Biochemist: The target is ribosomal RNA large subunit methyltransferase H from Lactobacillus gasseri: MNIKIVCVGKLKEKYFKDGIAEYVKRMGRFAKVKIIQVPDEKAPEKLSPAEMEQVKEIEGKRILDKIKDKEYVYVTAIKGKERTSEDFAKELADLTTYGHSDITFVIGGSLGTSNAVNKRADDLISFGKFTMPHQLMRLVLVEQIYRAFMINSGSPYHK

The starting minibinder has 81 residues: GEEELFRRATQDPGSFPSFRAAAVAHLFLLLRALERGDFERAREVLRSYEALTPADEDRFTKDYFGRLAREALAEAERRAQ

Predicted complex (target, then binder):
């Protein structure tokens, strides 16, 4: 199984870099995990709705350039479907059973994802109703994926 | 807003749908406080986080997020000196 995480922006803090790297290392026995960072688009603090869409479209093109047609794509979005850890683990197991070996997760920039990225998504997934900083969202995502592998392996994720 | 989330996380963490949701809310609030340089608020959030009682399946999550939270506060304090 191949897991790819396409993220807008870079990690700024060592504690995020180290924390995320630890989860990626721990997932190595279950999947090949790759994180791809694409540049965020610089924008002033105040943007019109049209300017917000332009930033999202520019970042969206950078995201889509990293995704091939045959990949199964989750896009993180507040409007996405929330899952329990158990439901998400079952979804990943089912994808493997039905022959999806290349699974990609997208974390958009601070303005979210473009319409084109959302249309590419096979599924929209939510991890909460508040807007998270991108570094925190990346940590939350890698922990959720690791937890799913631990559930599917029959190993309680404790101790 | 953020103040309502702070009150909910620190005063009623059981109202979150899971330990994980409460823990993530605490990390968010901590990082927001550190961004502002509000170290007293950051320490208050960290104390609230450390008082959370995880279910058995959440102990590793508490430990990993806890280490991240403590390092984030320590790093921000070092930069402020």
């Amino acid at each position: 199984m191949n897991i790819k995480i396409v993220c807008v922006g870079k990690l700024k803090e060592k504690y995020f870099k180290d924390g995320i790297a630890e989860y990626v290392k721990r997932m190595g026995r279950f999947a090949k995990v790759k994180i791809i960072q694409v540049p965020d688009e610089k924008a002033p603090e105040k943007l019109s709705p049209a300017e917000m869409e332009q930033v999202k479209e520019i970042e969206g093109k950078r995201i889509l350039d990293k995704i091939k047609d045959k990949e199964y794509v989750y896009v993180t979005a507040i409007k996405g479907k929330e899952r329990t850890s158990e439901d998400f683990a079952k979804e990943l197991a089912d994808l493997t059973t039905y022959g999806h070996s290349d699974i990609t997760f997208v974390i958009g920039g601070s303005l979210g994802t473009s319409n084109a990225v959302n249309k590419r998504a096979d599924d929209l997934i939510s991890f909460g109703k508040f807007t998270m900083p991108h570094q925190l969202m990346r940590l939350v995502l890698v922990e959720q994926i690791y937890r799913a592998f631990m559930i599917n392996s029959g190993s309680p994720y404790h101790k | 807003g953020e103040e309502e989330l702070f009150r909910r996380a620190t005063q009623d963490p059981g109202s979150f749908p899971s330990f994980r949701a409460a823990a993530v809310a605490h990390l968010f609030l901590l990082l927001r406080a550190l961004e502002r340089g509000d170290f007293e608020r950051a320490r208050e959030v960290l104390r609230s986080y450390e008082a959370l009682t995880p279910a058995d399946e959440d102990r590793f999550t508490k430990d990993y997020f806890g280490r991240l939270a403590r390092e984030a506060l320590a790093e921000a304090e070092r930069r402020a000196q």

Where do they meet?

Structural biologist: All structures and outcomes here are computed, not measured. The binder's second helix lies against target Phe130, Pro133, Leu136 and Val140. Its fourth helix reaches from target Tyr15 and Phe16, past Tyr23, to Glu143, Arg147 and Tyr157.

Biochemist: Is a mutant with valine 24 to threonine, phenylalanine 60 to leucine and glutamate 71 to glutamine a gain-of-binding variant?

Structural biologist: Yes, it gains predicted binding and becomes the parent sequence. Binder Thr24 keeps valine's contact with target Val140 and adds Met132 and Leu136. Binder Leu60 retains target Tyr157 and adds Tyr146, while the glutamine stays against target Tyr15. Broader packing may explain the gain, but no single substitution can take the credit.

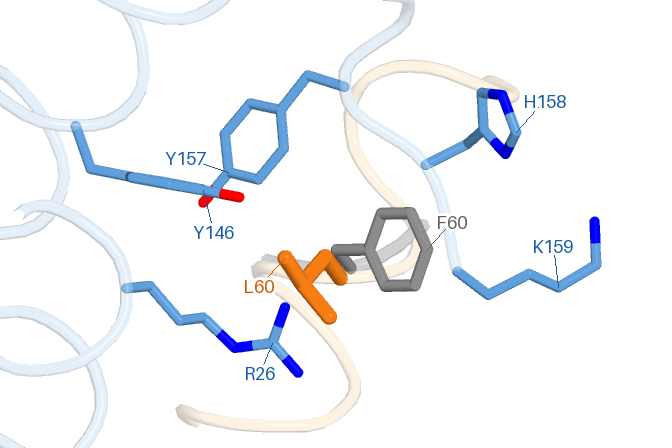
Phenylalanine 60 to leucine, with the old side chain gray, the new one orange and target residues, including Tyr146 and Tyr157, blue. These views use one predicted model apiece and draw its polar contacts as dashes; a bond that most other predictions lack is treated as absent in the text.

Biochemist: True or false: glutamate 57 to tyrosine weakens binding.

Structural biologist: True, predicted binding is far weaker. The backbone hydrogen bond to target Arg147 survives, and tyrosine adds contacts with target His158 and Lys159. However, binder Phe28 loses target Phe130, and binder Leu60 loses target Tyr146. Engaging the target's tail may cost better packing elsewhere.

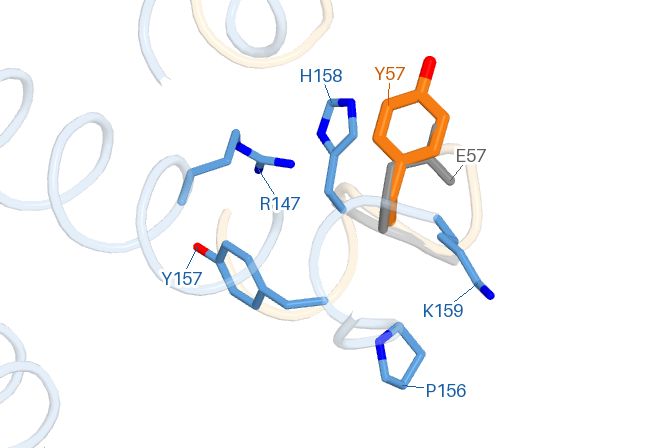
Glutamate 57 to tyrosine, with target Arg147, His158 and Lys159.

Biochemist: Would leucine 68 to alanine hurt how the binder sticks?

Structural biologist: No, the prediction shows no real effect, and the parent sequence stays. Leucine touches target Tyr15, Phe16 and Leu139, whereas alanine reaches only Tyr15. The extra hydrophobic bulk seems dispensable.

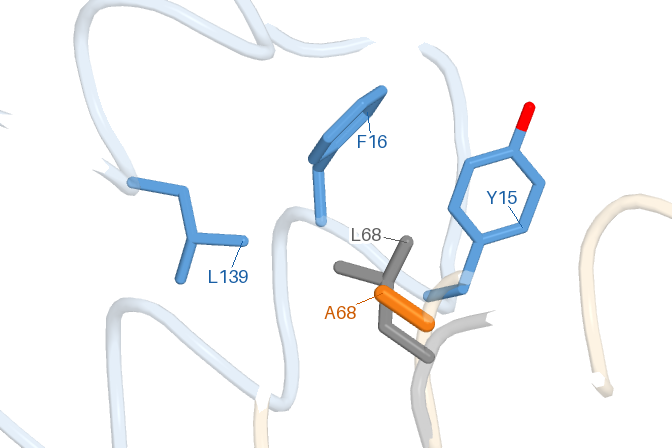
Leucine 68 to alanine, with target Tyr15, Phe16 and Leu139.

Biochemist: Should arginine 59 to glutamine with glutamine 71 to glutamate go into affinity maturation?

Structural biologist: No, the pair probably undermines predicted binding. Neither residue at binder position 59 makes a lasting target contact. At 71, glutamate loses the packing against target Tyr15 and sits near target Asp18, where the negative charges may repel.

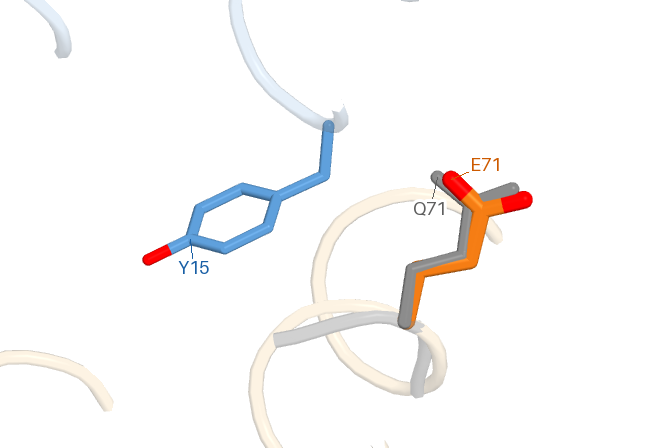
Glutamine 71 to glutamate, with target Tyr15.

Biochemist: What is the expected outcome of threonine 24 to tyrosine?

Structural biologist: Greatly diminished binding is expected. Tyrosine keeps target Met132 and Val140 and hydrogen-bonds to Glu143 and Gln144, but loses Leu136. Binder Glu57 and Leu60 also lose their respective contacts with target Arg147 and Tyr146. The ring may be too large to let the helices settle.

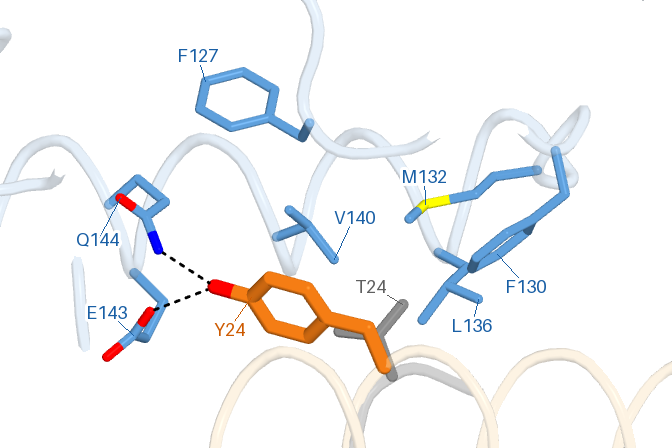
Threonine 24 to tyrosine, with target Met132, Leu136, Val140, Glu143 and Gln144.

Biochemist: Does combining threonine 24 to tryptophan, aspartate 58 to glutamine and alanine 72 to isoleucine help or hurt?

Structural biologist: It hurts predicted binding badly, leaving no reliable placement for the binder. Tryptophan may crowd the patch around target Val140, glutamine cannot reproduce aspartate's salt bridge to target Arg147, and isoleucine adds bulk where alanine meets target Tyr15. Any of these could contribute.

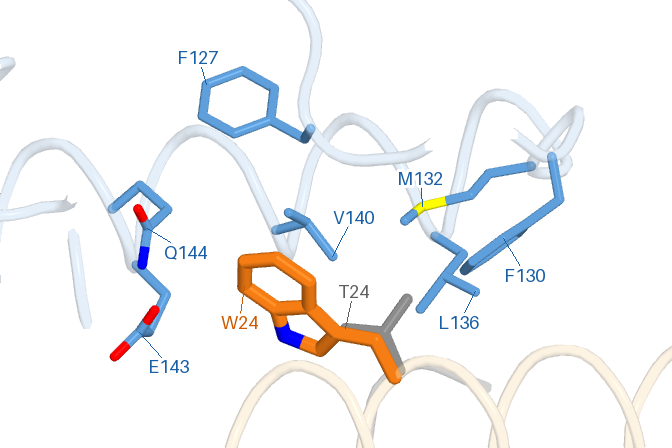
Threonine 24 to tryptophan, with target Met132, Leu136 and Val140.

Biochemist: Do glutamine 11 to glutamate, glutamate 57 to arginine and glutamine 71 to arginine make a gain-of-binding variant?

Structural biologist: No, modelled binding falls sharply. Binder position 11 stays off the interface. Binder Arg57 keeps the backbone bond to target Arg147 and adds a salt bridge to Glu86. Binder Arg71 trades target Tyr15 for a salt bridge to Asp18, near the target's positive Lys14, and binder Phe28 loses target Phe130. The new salt bridges apparently cannot offset the losses.

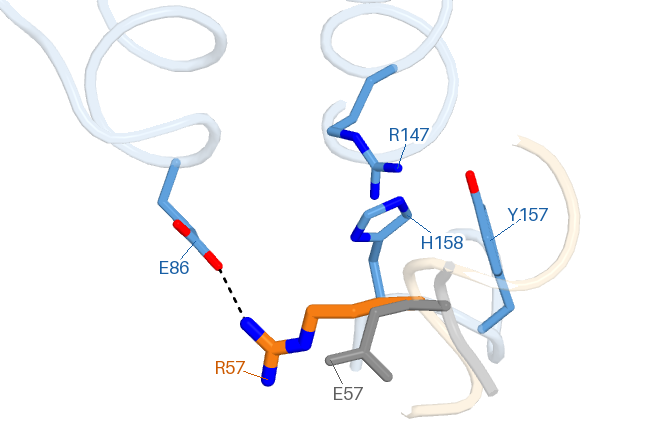
Glutamate 57 to arginine, with target Glu86, Arg147, Tyr157 and His158.

Biochemist: True or false: tyrosine 64 to tryptophan makes a weaker binder.

Structural biologist: False; computed binding barely shifts, so the parent sequence stands. Both rings rest against target Glu22, Tyr23 and Arg26. Tryptophan lacks tyrosine's hydrogen bonds to Glu22 and Arg26, suggesting that those bonds add little.

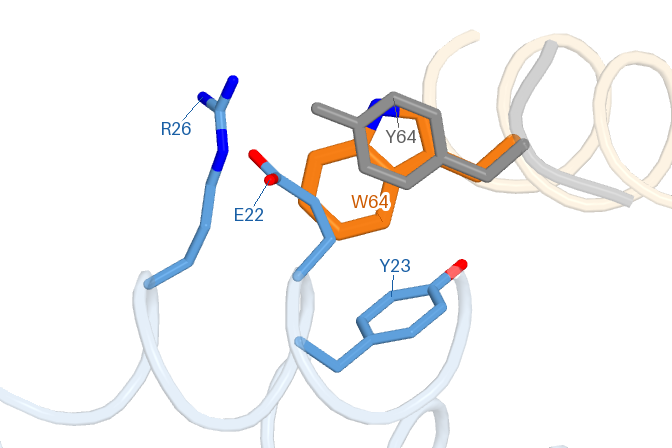
Tyrosine 64 to tryptophan, with target Glu22, Tyr23 and Arg26.

Biochemist: Would glutamate 57 to leucine with arginine 59 to glutamine hurt?

Structural biologist: Yes, it's predicted to hurt severely. The model finds no dependable bound arrangement, so there are no new contacts to interpret. Binder Glu57 bonds to target Arg147 through backbone, yet every mutant replacing it fares poorly. Perhaps its negative charge suits that arginine's neighbourhood.

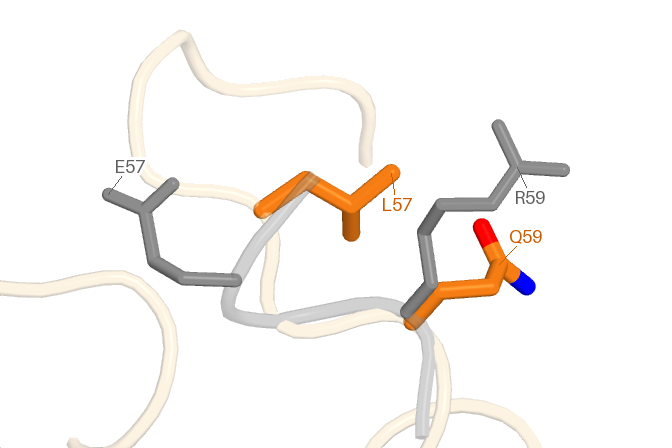
Glutamate 57 to leucine and arginine 59 to glutamine, with the old binder overlaid on the new pose.

Biochemist: Should threonine 61 to serine with leucine 68 to asparagine go forward?

Structural biologist: No, predicted binding drops steeply, and the binder's position becomes uncertain. Binder Thr61 hydrogen-bonds to target Glu143, Arg147 and Tyr157. Serine keeps the hydroxyl but lacks the methyl that may orient it. Asparagine brings a polar amide to the hydrophobic patch at target Phe16, which could be costlier than trimming to alanine. The effects cannot be separated.

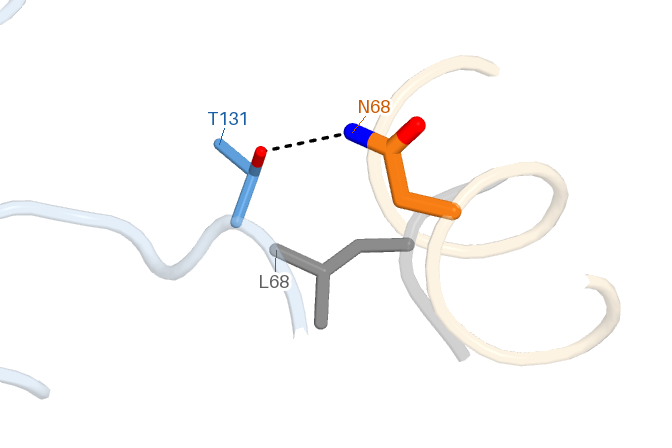
Leucine 68 to asparagine, with target Thr131 and the old binder overlaid on the new pose.

Biochemist: What should we expect from threonine 61 to tyrosine with leucine 68 to methionine?

Structural biologist: Much poorer predicted binding, with no trustworthy model of the complex. Methionine remains hydrophobic at a position that tolerates alanine. I therefore suspect the tyrosine, which may not fit threonine's place beside target Glu143 and Arg147, though this mutant doesn't isolate it.

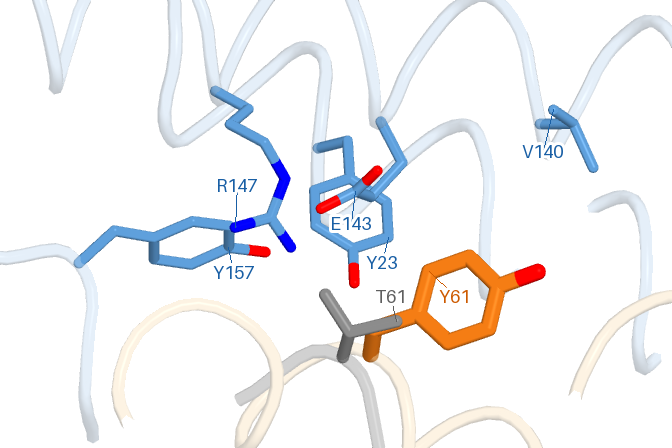
Threonine 61 to tyrosine, with target Tyr23, Glu143, Arg147 and Tyr157.

Biochemist: Does tyrosine 64 to lysine with phenylalanine 65 to isoleucine help or hurt?

Structural biologist: It hurts greatly in the prediction, and the binder sits differently. The original rings together cover target Glu22, Tyr23, Arg26, Leu139 and Glu143; neither replacement holds a stable contact. Lysine may be repelled by target Arg26, and isoleucine may fill phenylalanine's space poorly.

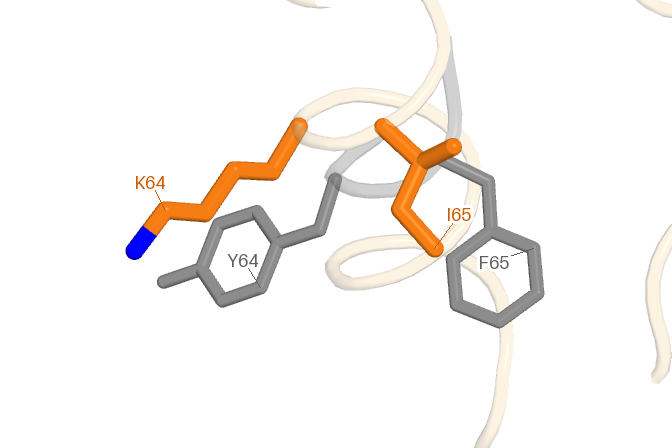
Tyrosine 64 to lysine and phenylalanine 65 to isoleucine, with the old binder overlaid on the new pose.

Biochemist: Is arginine 59 to glutamine alone a gain-of-binding variant?

Structural biologist: No, it loses predicted binding. Neither side chain consistently touches the target, so direct contacts don't explain this. Binder Thr24 loses target Leu136 and binder Glu57 loses its bond to target Arg147, hinting at an indirect effect. This substitution may also burden the earlier mutants containing it.

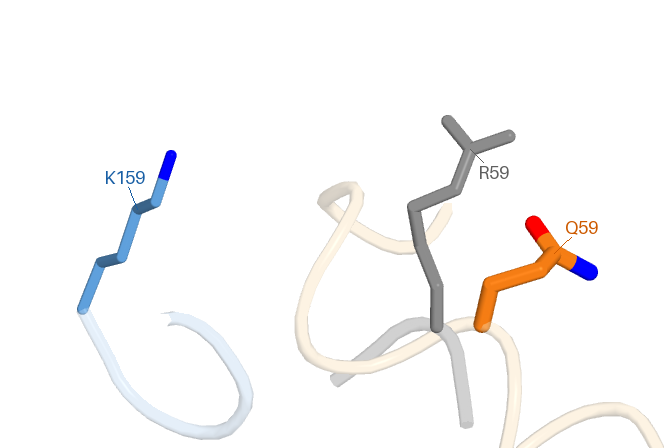
Arginine 59 to glutamine, with target Lys159.

Biochemist: True or false: tyrosine 64 to histidine weakens binding.

Structural biologist: False, it is predicted to bind more strongly and becomes the parent sequence. Histidine preserves the packing against target Glu22, Tyr23 and Arg26, but hydrogen-bonds to Tyr23 instead of the other two. The smaller ring may sit more comfortably against this helix.

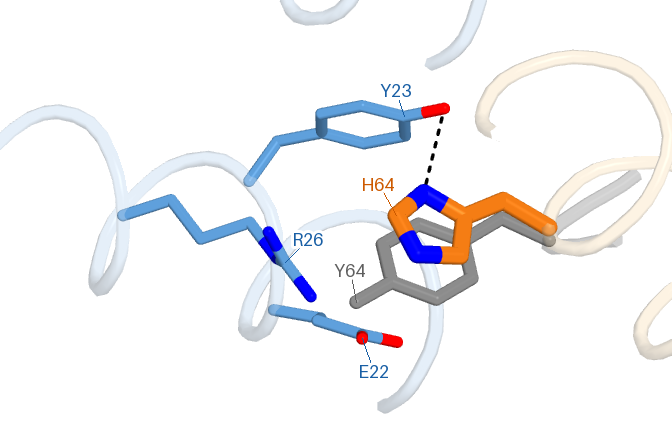
Tyrosine 64 to histidine, with target Glu22, Tyr23 and Arg26.

Biochemist: Would aspartate 56 to proline with histidine 64 to valine hurt?

Structural biologist: No, it's predicted to help slightly, and this becomes the parent sequence. Valine keeps target Glu22 and Tyr23, giving up the hydrogen bond and Arg26 while reaching Gly19, whose lack of a side chain allows close approach. Proline, like aspartate, only grazes the target's tail, but might steady the binder's fourth helix near its start. Either substitution could be responsible.

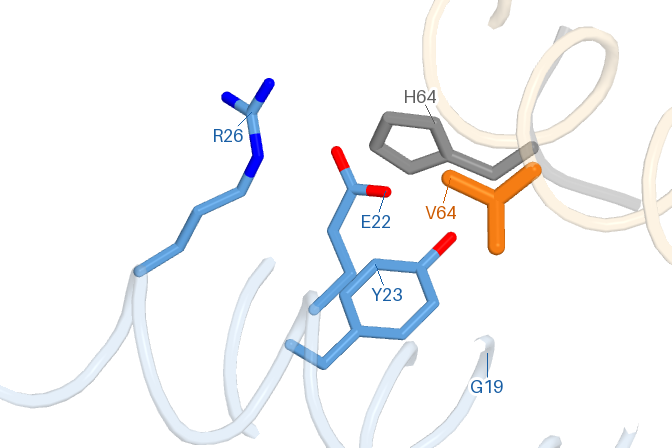
Histidine 64 to valine, with target Gly19, Glu22, Tyr23 and Arg26.

Biochemist: Should leucine 27 to lysine, threonine 61 to isoleucine and valine 64 to asparagine go into affinity maturation together?

Structural biologist: No, they strongly undermine modelled binding, and the binder shifts. Lysine keeps target Leu136 and forms a salt bridge with Glu143, while binder Arg20 loses its own bridge to that glutamate. Isoleucine touches target Glu143 and Arg147 without threonine's hydrogen bonds, and asparagine only brushes the helix valine rests against. Disrupted pairing around Glu143 plausibly contributes.

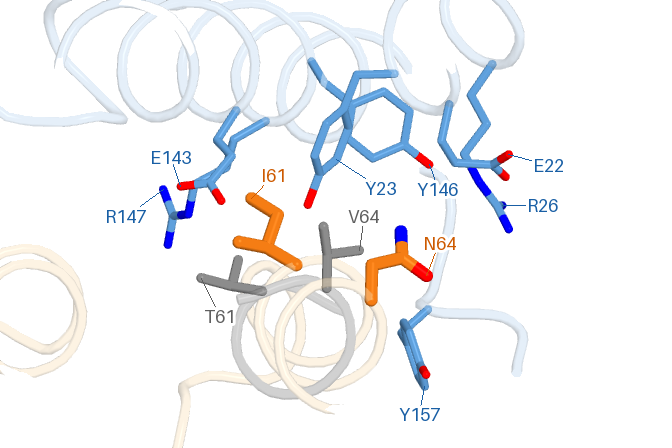
Threonine 61 to isoleucine and valine 64 to asparagine, with target Glu22, Tyr23, Glu143 and Arg147.

Biochemist: Which design is best overall?

Structural biologist: The one carrying Thr24, Pro56, Leu60, Val64 and Gln71, predicted to bind far better than the start, with a confidently modelled interface: GEEELFRRATQDPGSFPSFRAAATAHLFLLLRALERGDFERAREVLRSYEALTPAPEDRLTKDVFGRLARQALAEAERRAQ

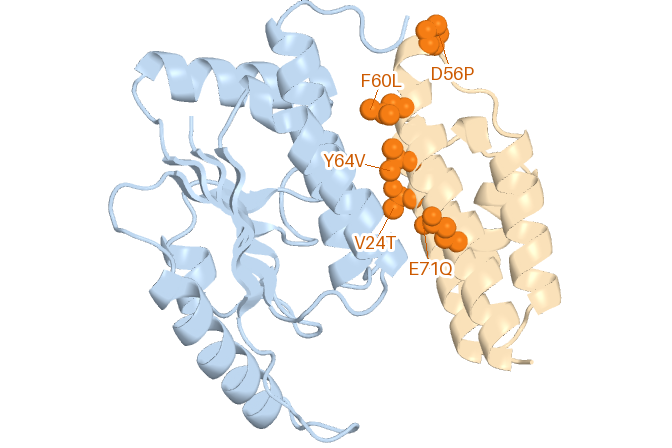
The final complex, with the target pale blue, the binder pale orange and side chains differing from the start as orange spheres.

Biochemist: So what does this target want from a binder?

Structural biologist: The predictions favor a polar centre with hydrophobic packing around it. Binder Arg20 pairs with target Glu143, binder Asp58 pairs with target Arg147, and the binder's small Thr61 hydrogen-bonds to both partners. Binder Leu27, Phe28, Leu31 and Phe65 cover target Leu136, Phe130, Phe16 and Leu139, respectively.

On the binder, they favor a compact residue at 24, glutamate at 57 and arginine at 59, with Pro56, Leu60 and Gln71 supported only in combinations. Position 64 accepts large rings but does better with histidine, or valine alongside Pro56, and 68 accepts leucine or alanine. They disfavor large aromatics at 24 and the combinations that replace Thr61 or Phe65, put lysine at 27 or 64, or put asparagine at 64 or 68. Extra hydrogen bonds and salt bridges are no assurance of better predicted binding when existing contacts are lost.